# Tuning an antibody interface against YdbC

The target is the uncharacterized protein YdbC from Bacillus subtilis.

Target sequence: MLIKKMICEVDAANAEAFAKAQSQWEALSHISGFIKQAGGWRKTIDEPLTAEIISVWENREAYDHFMENEHDSIYEENDQKAVILSIEVTVYEEDKPFVHDLLHNPDIRYEPNWTVLKA

Starting antibody Fv, numbered sequentially along each chain: VH: QVQLVQSGAEVKKPGASVKVSCKASGYNFRNHKINWMRQAPGQGLEWMGWIRPHNGKTTYADKFQGRVTFTLDTSISTAYMELSRLRSDDTAVYYCARMDRHGRYMREVLDIWGQGTLVTVSS VL: DVVMTQSPLSLPVTLGQPASISCRSSQSLLNSEGQSLLHWYLQKPGQSPQLLIYLASYRDSGVPDRFSGSGSGTDFTLKISRVEAEDVGVYYCMQNIQPPYTFGQGTKLEIK

Predicted structure:
């Protein structure tokens, strides 16, 4: 399976705006090869806040096709960009048995509204 | 309008230091790295490093490590580059530039550059 | 350090004709997402550099569609389909896959 991990730093004053933008992925549930997405805030009290988002795809080809051809039809990143201090994106392959733990990290306070499941 | 405005030209003697300012406007200063480049007369562009405004972290090109310092005054959205122990081959136009996250991949790219500051080092 | 090599370094072109500039890196510029961190800049006479193309092939906002970028990994090309007088200047490729970020030597485009 293909994993996309996004790590964002966000000022606490912008946490609500970031969360609102991140909750707007619902149309992703109908994209071919998409499996699931979840995310939340690291449980530290450090400033700035850190958000982690994991999305899971059947394979690299499905992910690449989505990013090049379908992303902009379902998501506008402008509002989210405006409230991000830093972003790190990592894309890698992972074996199916380990995907559950990536989406159930005990150090993350998950945001239910950021969760998208395949329809 | 996103804009970076740099301080004026300077003439320095060998062994001196210079401090160039870069004042940002039209965007959230905390959200974008400021990079510094230089261009010697008739030559290409050379990257010197960047500073991250929200935490003050820096990266310097090895060539300038120990001679260059990047600082900030976030209250006036201004970045500074100080180059010490100047030599005649430090004569160049110095640029600041903003790193912005472009497109759906949100990749950092130098999108807006200051007007440049000529620093002349002569005895 | 990643070495960026441009060719040609001098490019005289007849107005209205195509132009092509090559950029080669000493190592791959691909990130984990498969994007090439290769960008093209134009420095017009007496001006600071301006972004033309990012991620090898995406035009920045306001850049005319006569400019196109191609390539992946280590070999990249900037093409101008029909050169106009305003296209005069020095073109630079630049990588930011890893510090130090490095520029090619520049290609001076002139109308002959």
């Amino acid at each position: 399976m293909l994993i996309k991990k996004m790590i964002c730093e966000v000022d606490a004053a912008n946490a609500e705006a970031f969360a609102k933008a991140q909750s707007q992925w619902e149309a992703l549930s109908h994209i071919s090869g998409f499996i699931k997405q979840a995310g939340g805030w690291r449980k530290t009290i450090d400033e700035p806040l850190t958000a982690e988002i994991i999305s899971v795809w059947e394979n690299r080809e499905a992910y690449d096709h989505f990013m090049e051809n379908e992303h902009d039809s379902i998501y506008e990143e402008n509002d989210q960009k405006a409230v991000i201090l830093s972003i790190e994106v990592t894309v890698y392959e992972e074996d199916k048995p380990f995907v559950h733990d990536l989406l159930h990290n005990p150090d993350i306070r998950y945001e239910p509204n950021w969760t998208v499941l395949k329809a | 309008q996103v804009q970076l405005v740099q301080s004026g030209a300077e003439v320095k003697k060998p062994g001196a230091s210079v401090k160039v300012s870069c004042k940002a406007s039209g965007y959230n200063f905390r959200n974008h790295k400021i990079n510094w480049m230089r261009q010697a007369p008739g030559q290409g562009l050379e990257w010197m490093g960047w500073i991250r405004p929200h935490n003050g972290k820096t990266t310097y090109a090895d060539k300038f490590q120990g001679r260059v310092t990047f600082t900030l005054d976030t209250s006036i959205s201004t970045a500074y580059m100080e180059l010490s122990r100047l030599r005649s081959d430090d004569t160049a136009v110095y640029y600041c530039a903003r790193m912005d996250r472009h497109g759906r991949y949100m990749r950092e790219v130098l999108d807006i550059w200051g007007q440049g500051t000529l620093v002349t080092v002569s005895s | 350090d990643v070495v960026m090599t441009q060719s040609p370094l001098s490019l005289p072109v007849t107005l209205g004709q195509p132009a092509s500039i090559s950029c080669r890196s000493s190592q791959s510029l691909l990130n984990s997402e498969g994007q090439s961190l290769l960008h093209w800049y134009l420095q017009k006479p007496g001006q600071s550099p301006q972004l033309l193309i990012y991620l090898a092939s995406y035009r920045d906002s306001g850049v005319p569609d006569r400019f196109s970028g191609s390539g992946s990994g280590t070999d990249f090309t900037l093409k101008i389909s029909r050169v106009e007088a305003e296209d005069v200047g020095v073109y630079y490729c630049m990588q930011n896959i890893q510090p130090p970020y490095t520029f090619g030597q520049g290609t001076k485009l002139e109308i002959k």

Every structure here is computed, and every effect reflects how a prediction model scores the interface, not a measurement.

## The heavy-chain loops

The first mutant is H:Y105R (H: and L: mark the antibody's heavy and light chains; target residues have no prefix). The original tyrosine, in CDR-H3, rests against M67 and hydrogen-bonds to E68. The modelled interaction gets much weaker, and the antibody can no longer be placed reliably. Although arginine complements E68's charge, it probably cannot replace the ring lying against M67.

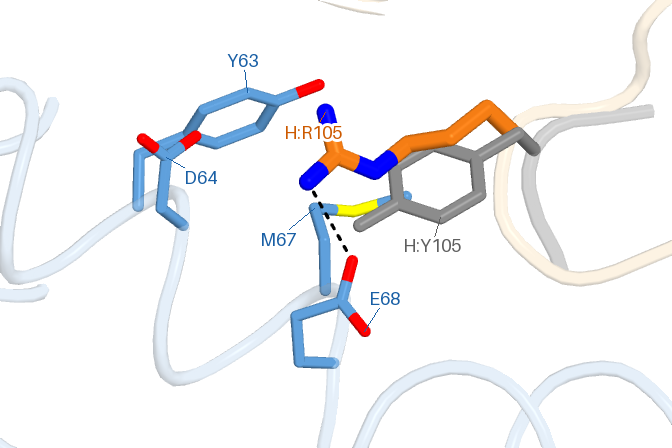
H:Y105R beside Y63, D64, M67 and E68, with the old side chain gray, the new one orange and target residues blue. The close-ups each come from a single predicted structure, whose polar contacts are dashed; only those that persist from model to model count as bonds in the text.

In H:H54Y+L:Q35R, the outgoing CDR-H2 histidine hydrogen-bonds to E9 and touches L85, while the CDR-L1 glutamine has no steady partner. This mutant is slightly superior by the score and becomes the current lead. H:Y54 keeps the histidine's contacts and also reaches P48, and L:R35 forms a salt bridge with E68. The larger ring, the charge pair or both could be responsible.

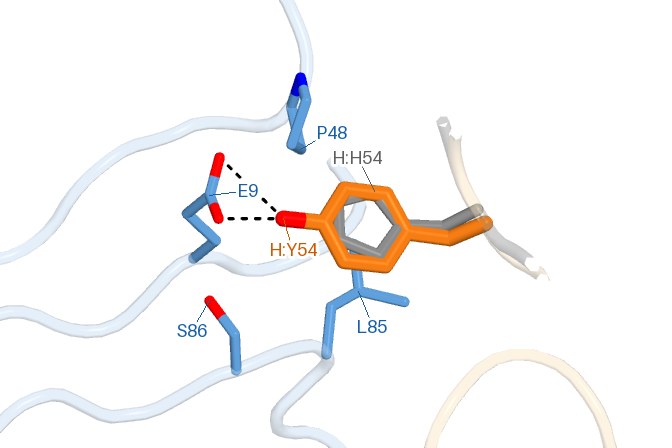
H:H54Y with E9, P48, L85 and S86.

H:N31Q+H:R101F changes residues that engage the target's backbone. H:N31, in CDR-H1, hydrogen-bonds to it at A82. H:R101 does so at I84, touches I87 and uses its own backbone to bond with K81. The score is essentially unchanged, so the lead stays. The glutamine reaches the backbone of K81, A82 and I84, and the phenylalanine lies along L85, S86 and I87. New packing may simply offset lost polar contact.

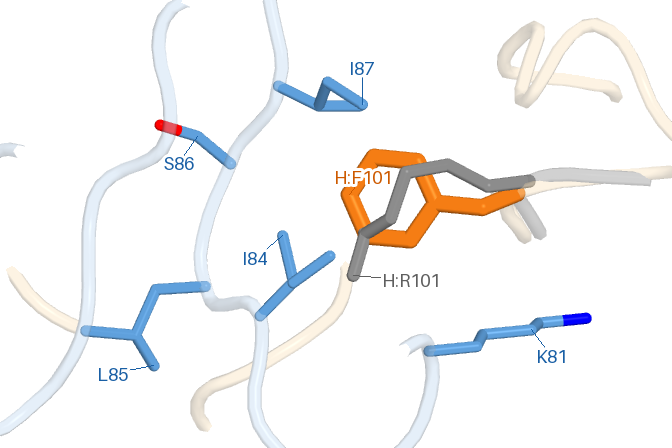
H:R101F with K81 and the stretch from I84 to I87.

## Around E68 and the light chain

L:Y58R replaces a CDR-L2 tyrosine that hydrogen-bonds to E68. By the score, the result is far inferior. The arginine does form a salt bridge with E68, but CDR-H3 loses some contact with D72 and K81. With H:R104 and L:R35 already paired to E68, another positive charge may crowd the site.

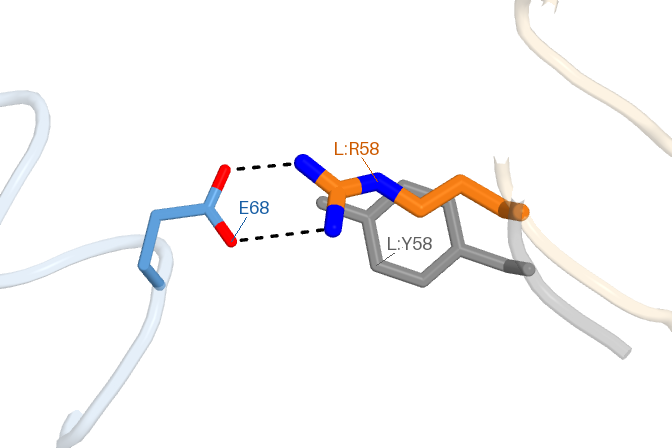
L:Y58R next to E68.

L:S32N+L:Y58H alters that same tyrosine along with a serine that touches V91, hydrogen-bonds to its backbone, and bonds to R60 through its own backbone. The modelled interaction weakens sharply, leaving no trustworthy structure. Histidine may be too short to reach E68, or asparagine too large for the serine's place.

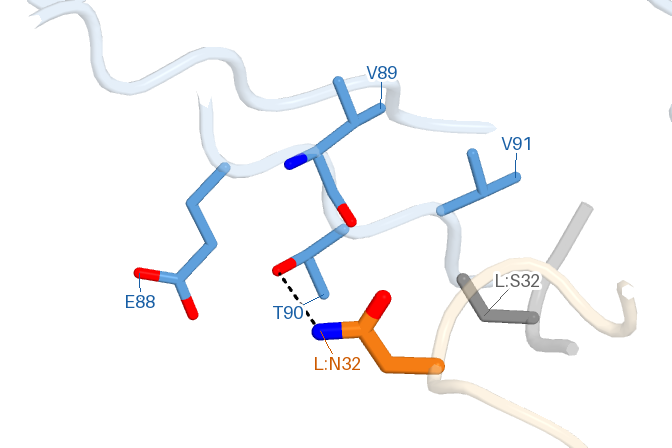
L:S32N with E88, V89, T90 and V91.

## CDR-H3 between helix and strand

Next is H:R104H+H:M106W. The arginine forms salt bridges with E68 and D72, bonds to the M67 backbone and lies against M67, H71 and D72; the methionine sits against K81 and I87. This pair scores far below the current lead. Histidine offers hydrogen bonds in place of the salt bridges, while tryptophan spreads across Y75, K81, I84, I87 and V89. Lost charge pairing and excess bulk are both plausible causes.

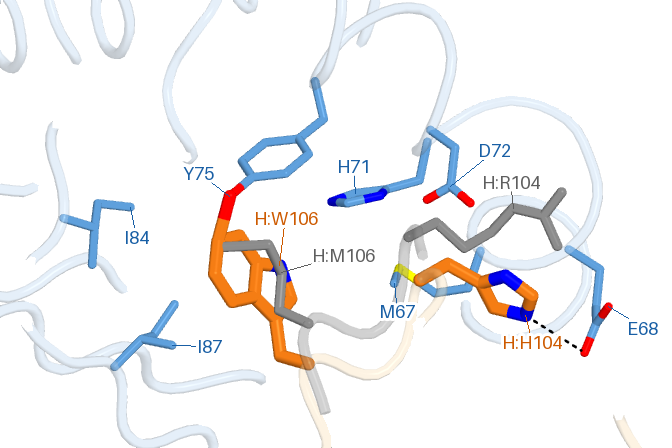
H:R104H+H:M106W among M67, E68, H71, D72, Y75, I84 and I87.

H:M106Y+L:S32I replaces the methionine at K81 and I87 together with the serine at R60 and V91. The modelled interaction is much weaker. Tyrosine hydrogen-bonds to K4 and H71 and gains nonpolar neighbours, but leaves K81. Isoleucine keeps only the backbone bond to R60. H:R101 and H:R104 also lose their bonds to the target backbone, suggesting that the larger side chains disturb the fit.

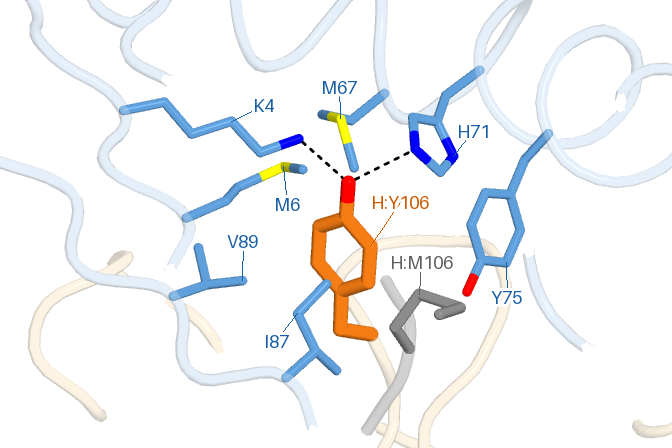
H:M106Y with K4, M6, M67, H71, Y75, I87 and V89.

H:Y54N+H:R104H exchanges the tyrosine at E9, P48 and L85 and the arginine bridging E68 and D72. The mutant is far inferior by the score, and its placement is uncertain. Both mutants containing H:R104H fare poorly, which hints that this acidic helix favors a long, charged side chain, though neither isolates the mutation.

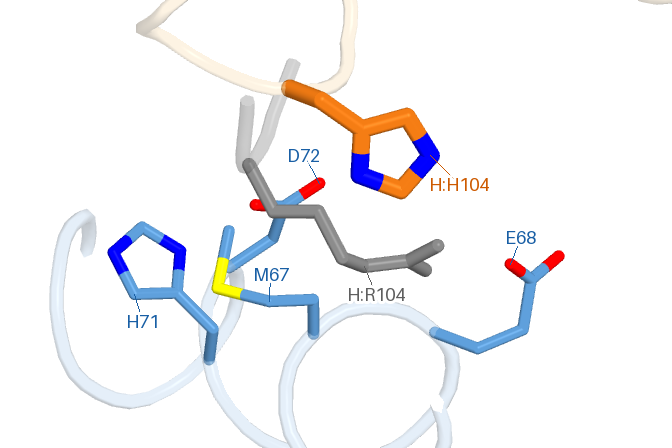
H:R104H with M67, E68, H71 and D72.

## Along the strand from L85 to V91

H:R52L changes a CDR-H2 arginine that only grazes E9 and S86. The modelled interaction becomes far weaker, with no dependable pose. Such sparse contacts do not explain the loss; the arginine might support the loop or supply useful charge near E9.

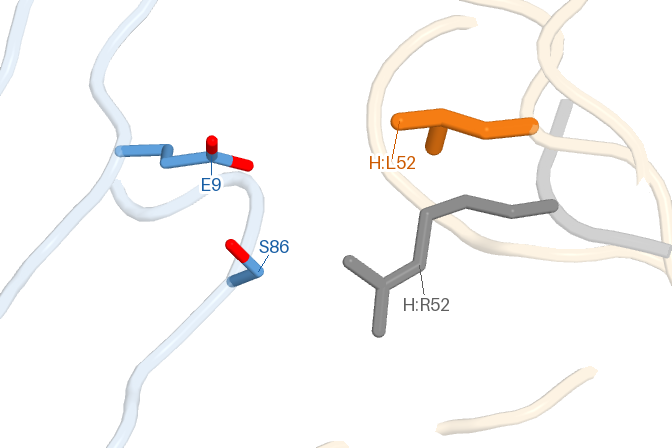
H:R52L near E9 and S86.

H:N31V puts a nonpolar side chain where asparagine bonds to the A82 backbone. The score holds about level, and the lead is retained. Valine merely brushes K81, A82, I84 and L85, while H:R101 gains contact with K81 and I84. The asparagine's hydrogen bond therefore seems dispensable.

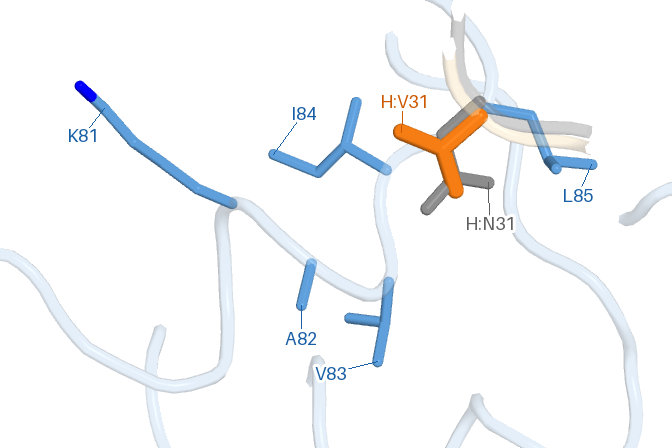
H:N31V beside the stretch from K81 to L85.

H:R101W+L:S32N revisits the arginine at K81, I84 and I87 and the serine at R60 and V91. A large drop in the score follows. Tryptophan covers I84 through I87, asparagine bonds to V89 and T90 instead of the serine's partners, and H:R104 loses hold of M67. The shifted light-chain contacts may be to blame, as may the bulky indole.

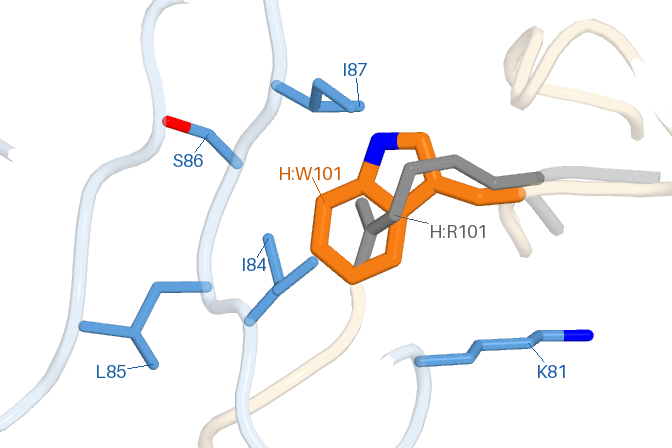
H:R101W with K81, I84, L85, S86 and I87.

H:R30W+L:S32Q changes the same serine plus a CDR-H1 arginine that forms a salt bridge with D11. The modelled interaction gets much weaker, and no reliable arrangement emerges. Tryptophan cannot supply the charge pair. Every replacement of L:S32 has also scored poorly, suggesting a tight space, although each came with another mutation.

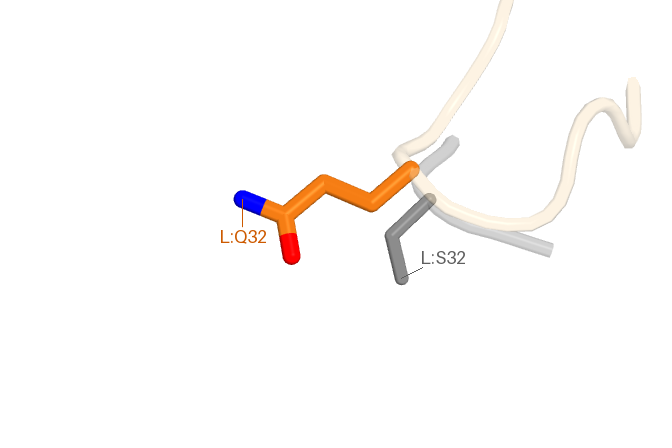
L:S32Q, with the old binder laid onto the new pose and no target residue close enough to draw.

H:N31Q+L:N31D alters the heavy-chain asparagine that bonds to the A82 backbone and a light-chain asparagine with no steady target contact. The modelled interaction gets stronger, making this the current lead. H:Q31 bonds to the backbone at A82 and I84, and H:R101 gains a bond to the L85 backbone. L:D31 still has no stable partner on the target. Glutamine's reach may help, or the aspartate may act indirectly.

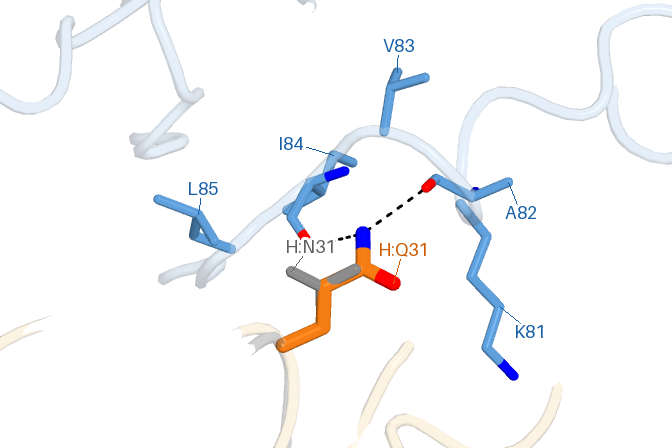
H:N31Q with K81, A82, V83, I84 and L85.

H:R101F, now on its own, replaces an arginine that bonds to K81 and the backbone of I84 and L85 while touching I87. It proves superior by the score and takes over as lead. The ring settles against K81, I84, S86 and I87, and L:E33 gains a salt bridge with K4. Phenylalanine plausibly suits this partly nonpolar surface, but context matters. The earlier H:N31Q+H:R101F mutant brought no gain and differs from this one only in lacking L:N31D. That points to a contribution from the aspartate, which direct contacts do not explain.

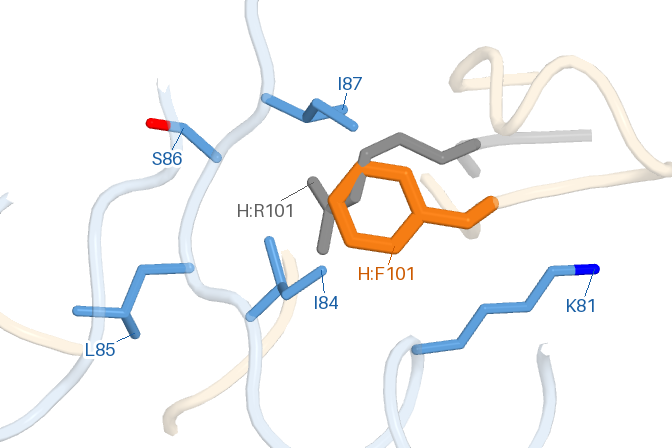
H:R101F amid K81, I84, L85, S86 and I87.

## What YdbC wants from a binder

The best design carries H:N31Q+H:H54Y+H:R101F+L:N31D+L:Q35R and is far superior to the start by the score, with a confidently predicted interface.

Its sequence: VH: QVQLVQSGAEVKKPGASVKVSCKASGYNFRQHKINWMRQAPGQGLEWMGWIRPYNGKTTYADKFQGRVTFTLDTSISTAYMELSRLRSDDTAVYYCARMDFHGRYMREVLDIWGQGTLVTVSS VL: DVVMTQSPLSLPVTLGQPASISCRSSQSLLDSEGRSLLHWYLQKPGQSPQLLIYLASYRDSGVPDRFSGSGSGTDFTLKISRVEAEDVGVYYCMQNIQPPYTFGQGTKLEIK

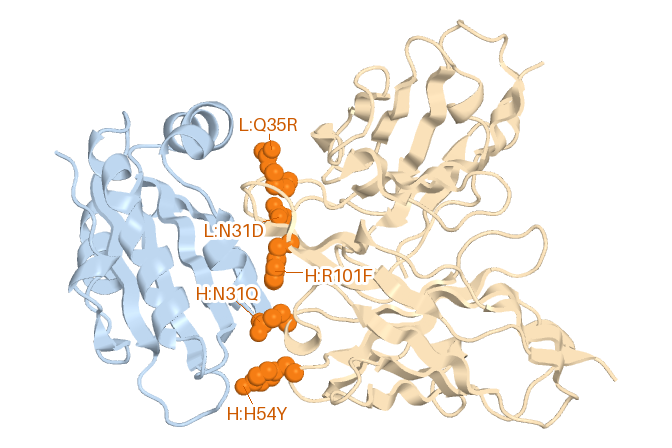
The final complex, with the target pale blue, the binder pale orange and side chains that differ from the start as orange spheres.

The predictions favor an interface built around CDR-H3: arginine at H:104 for E68 and D72, tyrosine at H:105 for M67 and E68, and flexible methionine at H:106 for K81 and I87. Phenylalanine at H:101 is favored against I84 and I87 when H:Q31 and L:D31 accompany it.

Around that core, they favor keeping H:R30 by D11, H:R52 near the strand, small polar L:S32 at V91, acidic L:E33 by K4 and Y63, and aromatic L:Y58 at E68. H:Y54 and L:R35 together add a little.

They argue against swapping the tyrosines at E68 for arginine or H:R52 for leucine. Less certainly, since the evidence comes from paired mutations, they also disfavor shortening H:R104 or enlarging H:M106 and L:S32.